# Nanobody mutations against a bacterial peptidyl-prolyl cis-trans isomerase

Target, a bacterial peptidyl-prolyl cis-trans isomerase: MSITTGKMVSIEYTLTLDNGDVADTNVGGDPLAFECGAGQIIPGLEKELEGLAEGDMKQVTVVPEEAYGAYVDEAVMDVPKSNVPEEGLSVGAYLQAQGEDGQILNGVITEIGDENVIIDFNHPLAGKTLTFDVKVLGVE

Starting nanobody, numbered sequentially along the chain: QVQLQESGGGLVQAGGSLRLSCAASGSLPAFKVWTWYRQAPGKQREWVATMEGESNTNYASSVEGRFTLSRDNAKNTVYLQMNSLKPEDTAVYYCNLLQRNDFYWGQGTQVTVSS

Predicted starting complex, target first:
């Protein structure tokens, strides 16, 4: 049975960045399950998995425009430490801000200084070319 | 449009355990950022824990070693296993999902830890 729109697909994958770093993997954990054609994974990956069957393996490279978009320097903000609740003052903490349109944005603290913190509101994978090594575990 | 529903809260004695769930109603892309927050009466909302993708987890120092995130992708659900609960953990717990550039909130679930 091959991967086509409407099938439930299970995969094992490792996501590697251009610098060789592994950004995400489910090897050793639960499979990633998704419905083909339902927009549940990034389009560049889904398209390359169509037609594969259980046991097939494929390496897929996806440019930022077909993944999580460009990295935006202006989304990295220097914020006074007094504006951050003490309970959320940790590197790796996700904080929320209200954007110009009233939308709520999630940012992560990347640095805590003496008087300020640096908060990055980019998606964690913004600006990254993504290489997936995929093994199809099941198609239903 | 995605909606989130938290569940699993309740009344528990100090030292006890609860498992919170946050289920999404829609189909979601693979890479997700799930975050739990909590808010006690009269206090500001506090970050608790975040899971980025499948394996990158971070915890607030007040819960590290006691709380554990996990997920079930087929059900679009993230779990917060809360062990060794203390009265200080009493709060409404909210989940938040960042997916691509969209984010979503649940309505919260009450956790009450009694002595």

All structures and binding effects described here were predicted by computation, and none is an experimental finding.

## 1. E52D

E52D, in the nanobody's CDR2, ranked worse than the starting design, which served as the first baseline. Glu52 had hydrogen-bonded to target Tyr94 and packed against Tyr94 and Pro124. Aspartate keeps the charge with one methylene less, so reach may have mattered, but the variant could not be placed reliably enough to tell.

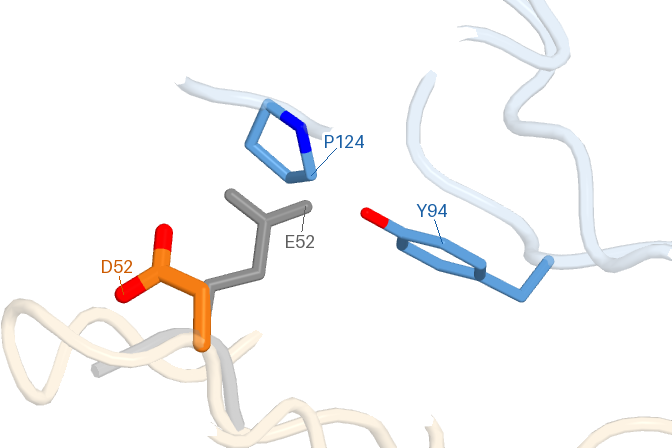
E52D laid onto the earlier design's pose, with the old side chain in gray, the new one in orange, and target Tyr94 and Pro124 in blue. The close-ups each come from a single predicted structure, whose polar contacts are dashed; a bond that most other predictions lack is treated as absent in the text.

## 2. E52F

The calculation disfavored E52F relative to the starting design. A phenyl ring could in principle pack against target Tyr94 and Pro124, but it cannot replace the carboxylate's hydrogen bond to Tyr94. That loss was a plausible cost, although the binding geometry was uncertain.

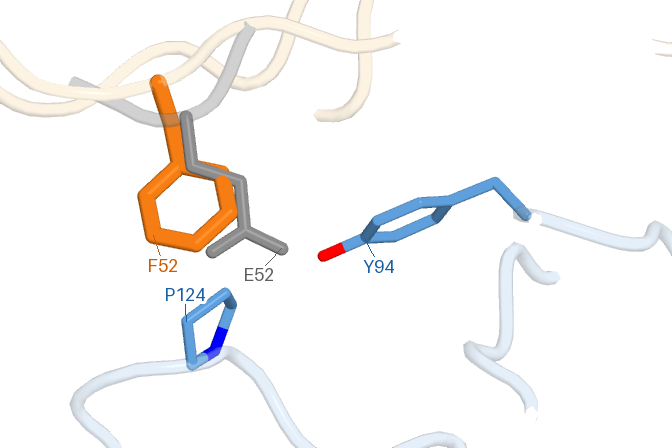
E52F laid onto the earlier design's pose, with target Tyr94 and Pro124.

## 3. A30P

A30P, in CDR1, was predicted to stabilize the complex and became the new baseline. Ala30 had only grazed target Leu32. Pro30 packed against Tyr13, Leu32, Ile41 and Phe132, and its backbone hydrogen-bonded to target Tyr68. The compact, nonpolar ring probably filled this hydrophobic pocket better while stiffening the loop. Elsewhere, nanobody Phe103 shifted from target Ile104 to Asn106.

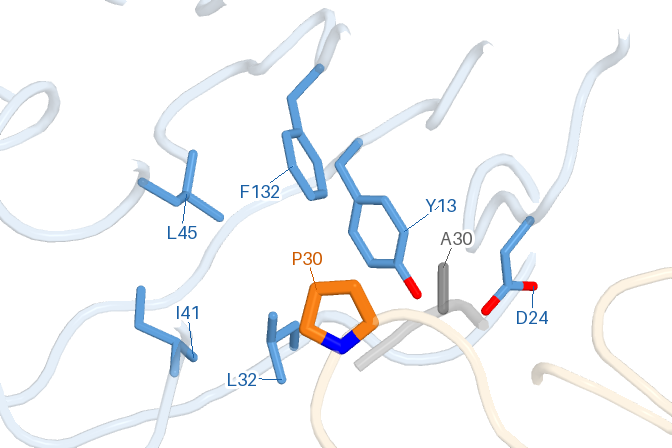
A30P with the old binder laid onto the new pose, showing target Tyr13, Asp24, Leu32, Ile41, Leu45 and Phe132.

## 4. F31Q

F31Q, at the next CDR1 position, ranked far worse than the A30P baseline. Phe31 had packed against target Asp24, His123, Pro124 and Leu125, with a backbone hydrogen bond to Asp24. The variant gave no trustworthy pose, but a flexible polar amide was probably a poor substitute for a broad, nonpolar ring.

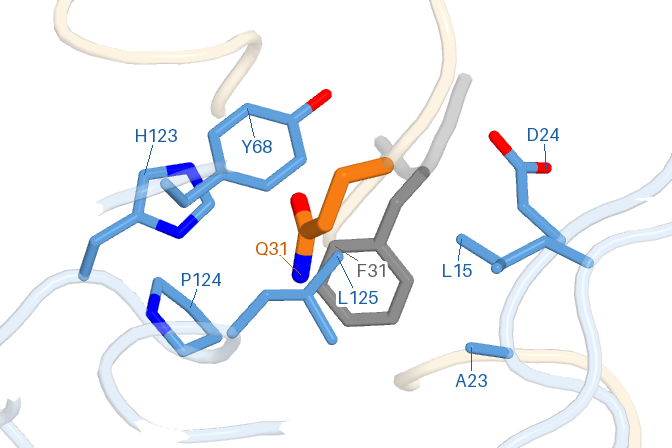
F31Q with target Leu15, Ala23, Asp24, Tyr68, His123, Pro124 and Leu125.

## 5. N58T

The CDR2 mutation N58T was disfavored by the calculation. Both the baseline's Asn58 and the new, beta-branched Thr58 made only glancing contact with target Gly92. The contacts did not explain the decline, and asparagine was retained.

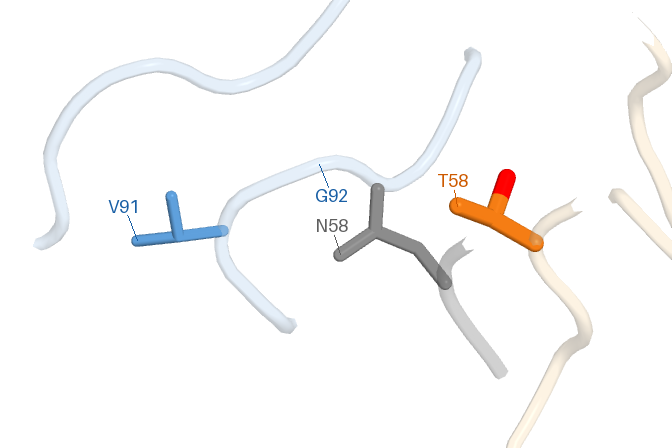
N58T with target Val91 and Gly92.

## 6. V33Y

V33Y, in CDR1, was predicted to destabilize the complex strongly. The baseline's small, nonpolar Val33 had packed against target Tyr94. A much larger phenol ring may have crowded that contact, although the modelled arrangement was too uncertain to establish a clash.

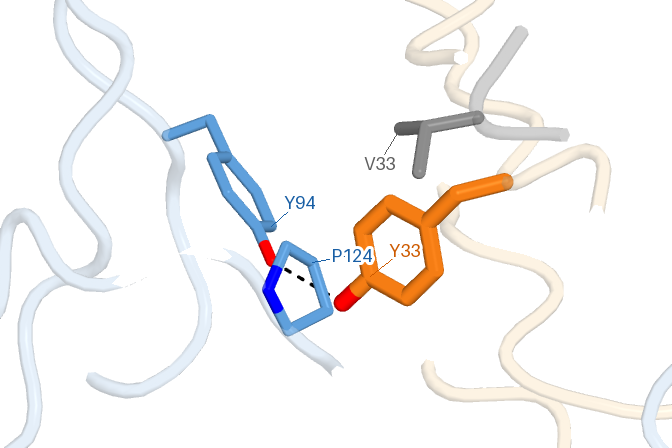
V33Y with target Tyr94 and Pro124.

## 7. F31L

With F31L, the design ranked far worse than the baseline, and no dependable binding mode emerged. Leucine is hydrophobic but lacks the flat face that Phe31 had presented to target His123, Pro124 and Leu125. Together with the glutamine result, this suggested that the site needed a particular shape as well as nonpolar surface.

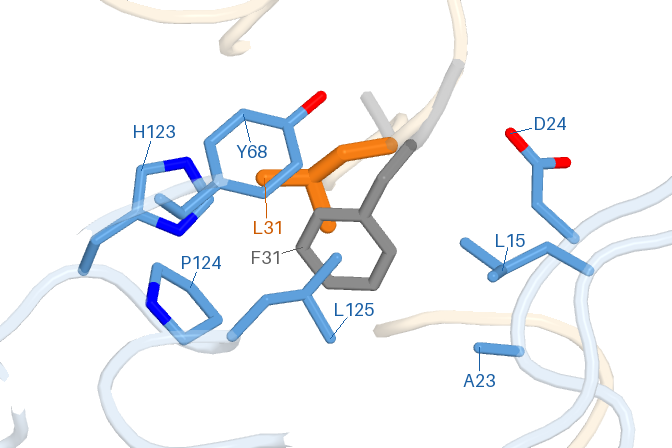
F31L with target Leu15, Ala23, Asp24, Tyr68, His123, Pro124 and Leu125.

## 8. E52D

E52D, now made on the A30P baseline, left the ranking essentially unchanged and was not carried forward. Asp52 kept the hydrogen bond to target Tyr94 but lost glutamate's packing against Tyr94 and Pro124. Meanwhile, nanobody Lys32 gained a hydrogen bond to target Tyr13, Trp47 packed against Ser90, and Glu54 against Val22. These gains may have offset the loss. Comparison with candidate 1 suggested that the cost of a shorter side chain depended on the surrounding interface.

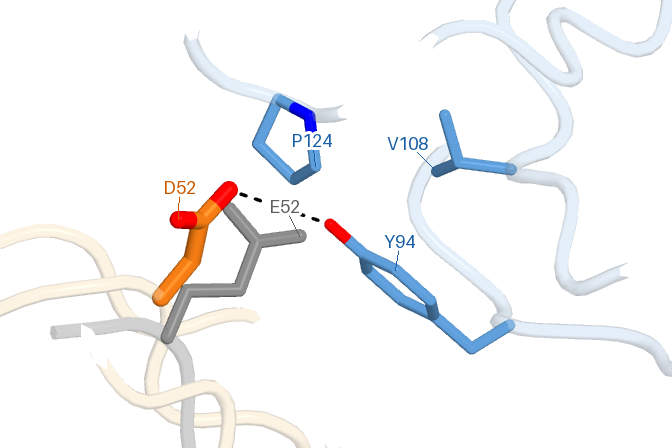
E52D with target Tyr94, Val108 and Pro124.

## 9. P30R

The calculation strongly disfavored P30R. The baseline's Pro30 had nestled among target Tyr13, Leu32, Ile41 and Phe132, whereas the arginine variant's position on the target was unresolved. A long, charged side chain was probably hard to accommodate in this hydrophobic pocket, and the mutation also removed proline's restraint on the backbone.

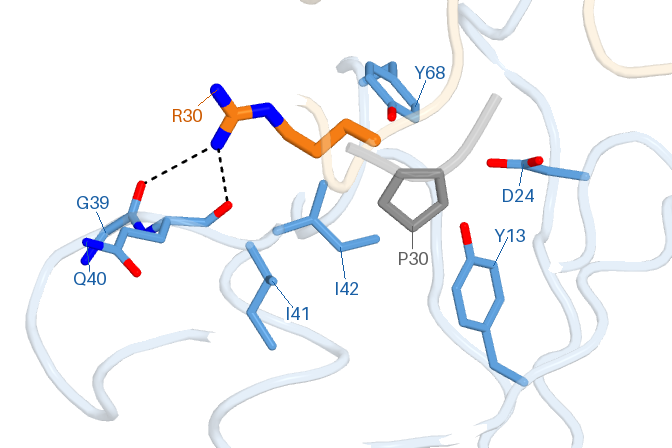
P30R with target Tyr13, Asp24, Gly39, Gln40, Ile41, Ile42 and Tyr68.

## 10. F31W

F31W ranked worse than the baseline. Like phenylalanine, Trp31 packed against target His123, Pro124 and Leu125 and formed the backbone hydrogen bond to Asp24, though its packing moved from Asp24 to Ala23. In CDR3, Leu98 gained contact with target Pro124, and Arg100 hydrogen-bonded to the backbone of Gly39 and Ile41. These additions did not account for the decline. Perhaps the indole preserved the aromatic fit but was too large to sit comfortably.

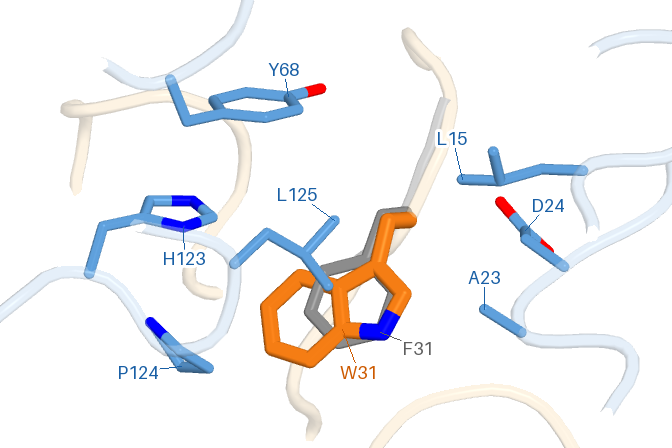
F31W with target Leu15, Ala23, Asp24, Tyr68, His123, Pro124 and Leu125.

## 11. F31H

F31H was predicted to destabilize the complex relative to the baseline. His31 still packed against target His123, Pro124 and Leu125, but left Asp24, and its backbone hydrogen-bonded to Tyr68 instead. Nanobody Glu52 lost its hold on target Tyr94, and Pro29 replaced Pro30 against Leu32. Lys32 gained a hydrogen bond to target Tyr13, and Phe103 packed against Ile104. The smaller, more polar ring apparently seated the binder less well, though both aromatic replacements cost less than glutamine or leucine.

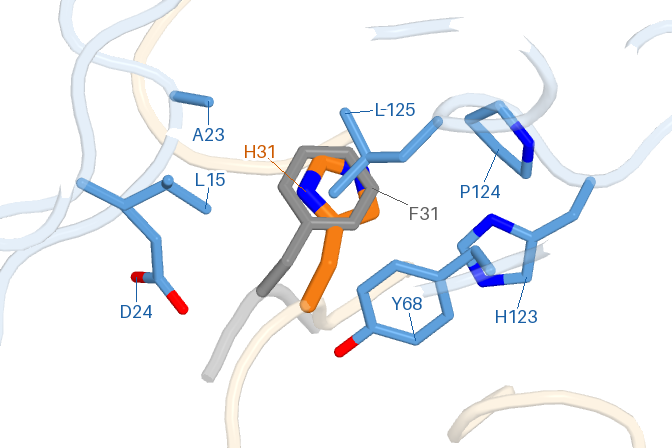
F31H with target Leu15, Ala23, Asp24, Tyr68, His123, Pro124 and Leu125.

## 12. V33W

The calculation disfavored V33W, and the variant could not be positioned with confidence. As with tyrosine, a large ring may not have fitted where Val33 had rested against target Tyr94. Size could not be the whole explanation, since the larger tryptophan carried the smaller penalty.

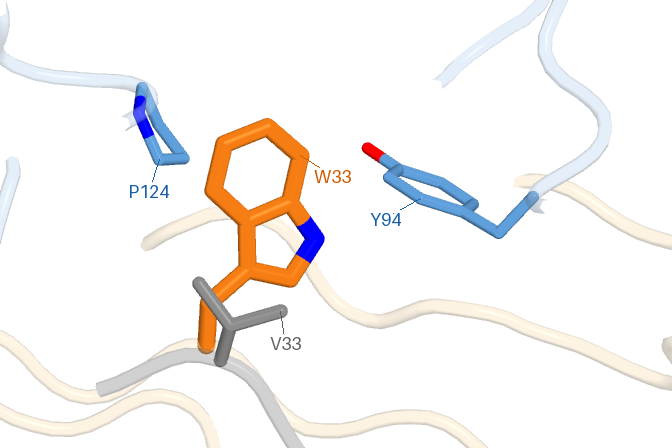
V33W with target Tyr94 and Pro124.

## 13. G53P

G53P, in CDR2, ranked far worse than the baseline. Gly53 had only brushed target Asp24, so little direct contact was at stake. Glycine permits backbone angles that proline forbids, and the mutation may have distorted the loop beside Glu52. No reliable pose was available to check this.

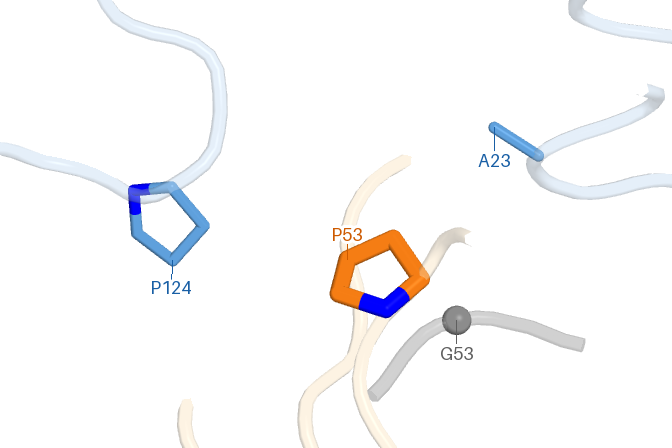
G53P with target Ala23 and Pro124.

## 14. S27K

The CDR1 mutation S27K was predicted to destabilize the complex. In the baseline, Ser27 had hydrogen-bonded to the backbone of target Ala33 and packed against Gln40. A long, charged lysine was unlikely to reproduce the short hydroxyl's geometry, though its actual contacts remained uncertain.

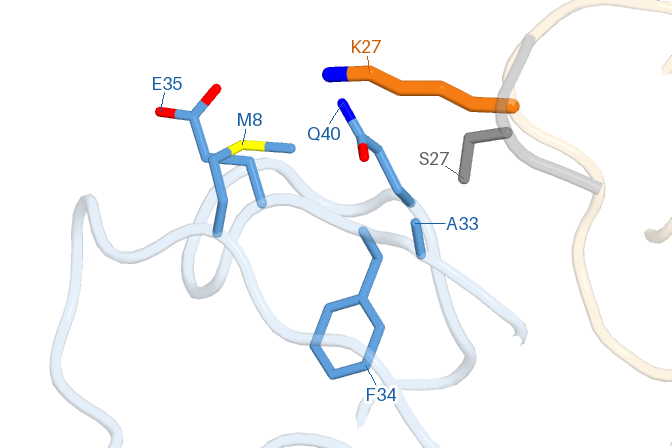
S27K with target Met8, Ala33, Phe34, Glu35 and Gln40.

## 15. F103N

F103N, in CDR3, was strongly favored by the calculation and joined A30P in the baseline. Phe103 had only packed against target Asn106, whereas Asn103 hydrogen-bonded to both Gln96 and Asn106. An amide can donate and accept hydrogen bonds, which probably suited these polar strand residues better than a phenyl ring. Nanobody Leu98 also gained packing against target Asn106, and Lys32 a hydrogen bond to Tyr13.

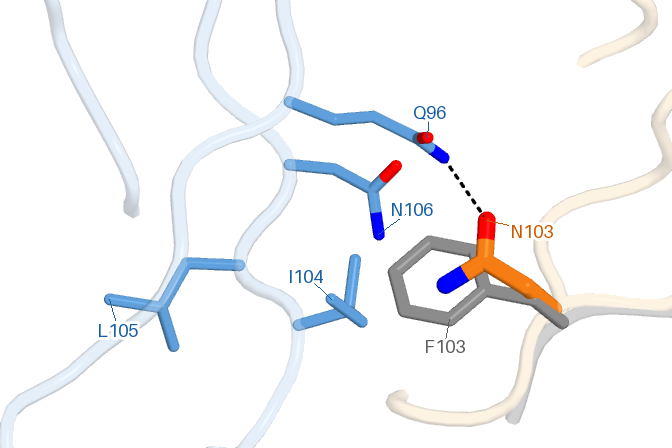
F103N with target Gln96, Ile104, Leu105 and Asn106.

## 16. P29S

P29S, in CDR1, ranked better than the double mutant and was carried into the baseline. Pro29 had lightly touched target Tyr13 and Asp24, and Ser29 lay just as loosely against Tyr13, Leu32 and Gln40. Elsewhere, nanobody Tyr37 gained a hydrogen bond to target Gln96, and Pro30 packed against Ile41, as it had in candidate 3. The hydrogen bonds from Ser27 to target Ala33 and Lys32 to Tyr13 disappeared, as did Arg100's packing against Tyr68. The benefit was probably indirect, with the more flexible serine letting the loop settle differently.

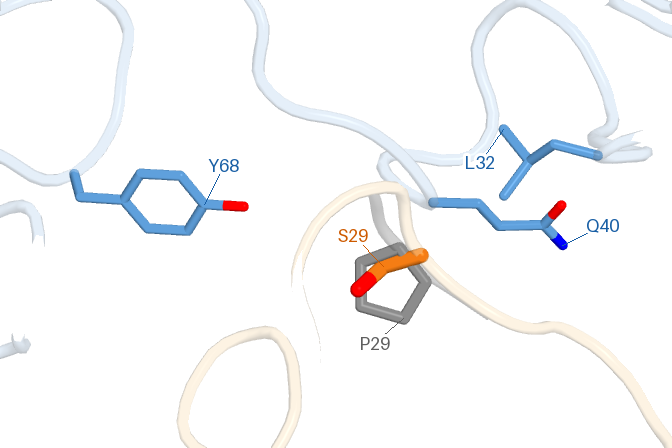
P29S with target Leu32, Gln40 and Tyr68.

## 17. F31I

F31I was predicted to destabilize the complex severely relative to the triple mutant. In that baseline, Phe31 had packed against target Leu15, Ala23, His123, Pro124 and Leu125. Ile31 kept Leu15 and Leu125 and added Tyr68, but lost the others. Nanobody Pro30 also lost packing against target Ile41, Glu52 lost Pro124, and Tyr37 lost its hydrogen bond to Gln96. As with leucine, a branched aliphatic side chain appeared unable to stand in for the ring.

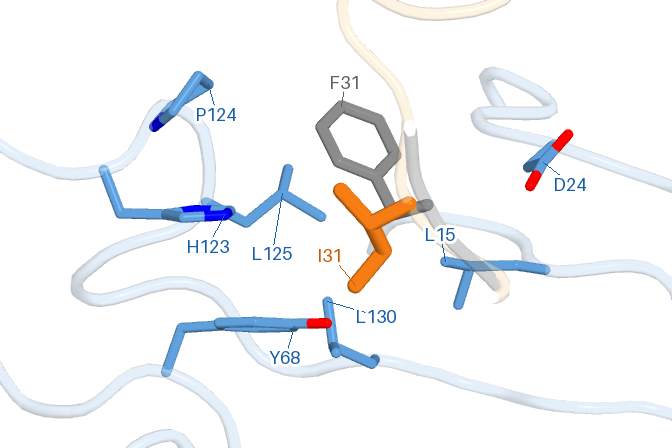
F31I with target Leu15, Asp24, Tyr68, His123, Pro124, Leu125 and Leu130.

## The best design and what the target wants

Candidate 16, carrying P29S, A30P and F103N, was the best design. It ranked far better than the start and had a confidently predicted interface.

Final sequence: QVQLQESGGGLVQAGGSLRLSCAASGSLSPFKVWTWYRQAPGKQREWVATMEGESNTNYASSVEGRFTLSRDNAKNTVYLQMNSLKPEDTAVYYCNLLQRNDNYWGQGTQVTVSS

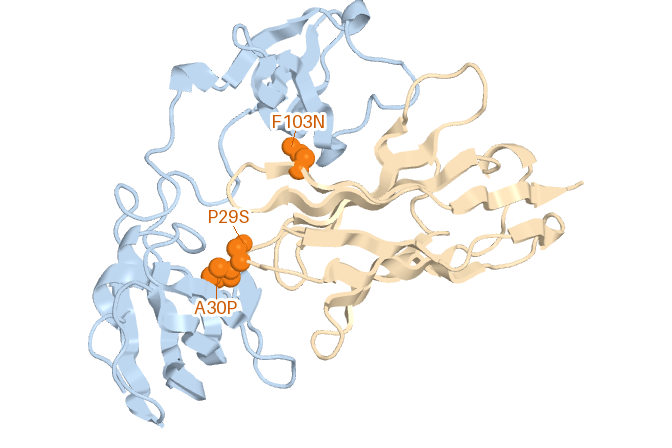
The whole final complex, with the target in pale blue, the binder in pale orange, and side chains that differ from the start as orange spheres.

The predictions favored a closely fitted hydrophobic anchor in CDR1. Position 30 did best with a compact proline among target Tyr13, Leu32, Ile41 and Phe132. Position 31 preferred phenylalanine against target Leu15, Ala23 and His123 through Leu125, with other aromatics costly and aliphatic or amide side chains much more so. Beside this anchor, serine outranked proline at position 29.

Target Tyr94 was another focus, contacted by nanobody Val33, Tyr37, Trp47, Thr50 and Glu52. The calculation favored a small nonpolar residue at 33 and a carboxylate at 52, where glutamate was the more dependable choice. At 103 it favored a small amide facing target Asn106 and Gln96. The final model also showed a salt bridge from framework Arg71 to target Asp24 and a like-charge approach of Glu54 to that aspartate, neither tested by mutation.

The predictions argued against long, positively charged side chains at 27 and 30, aromatic rings at 33 and 52, proline in place of Gly53, and threonine in place of Asn58. Overall, they favored nonpolar side chains sized to the target's pockets and hydrogen-bonding partners for its exposed amides.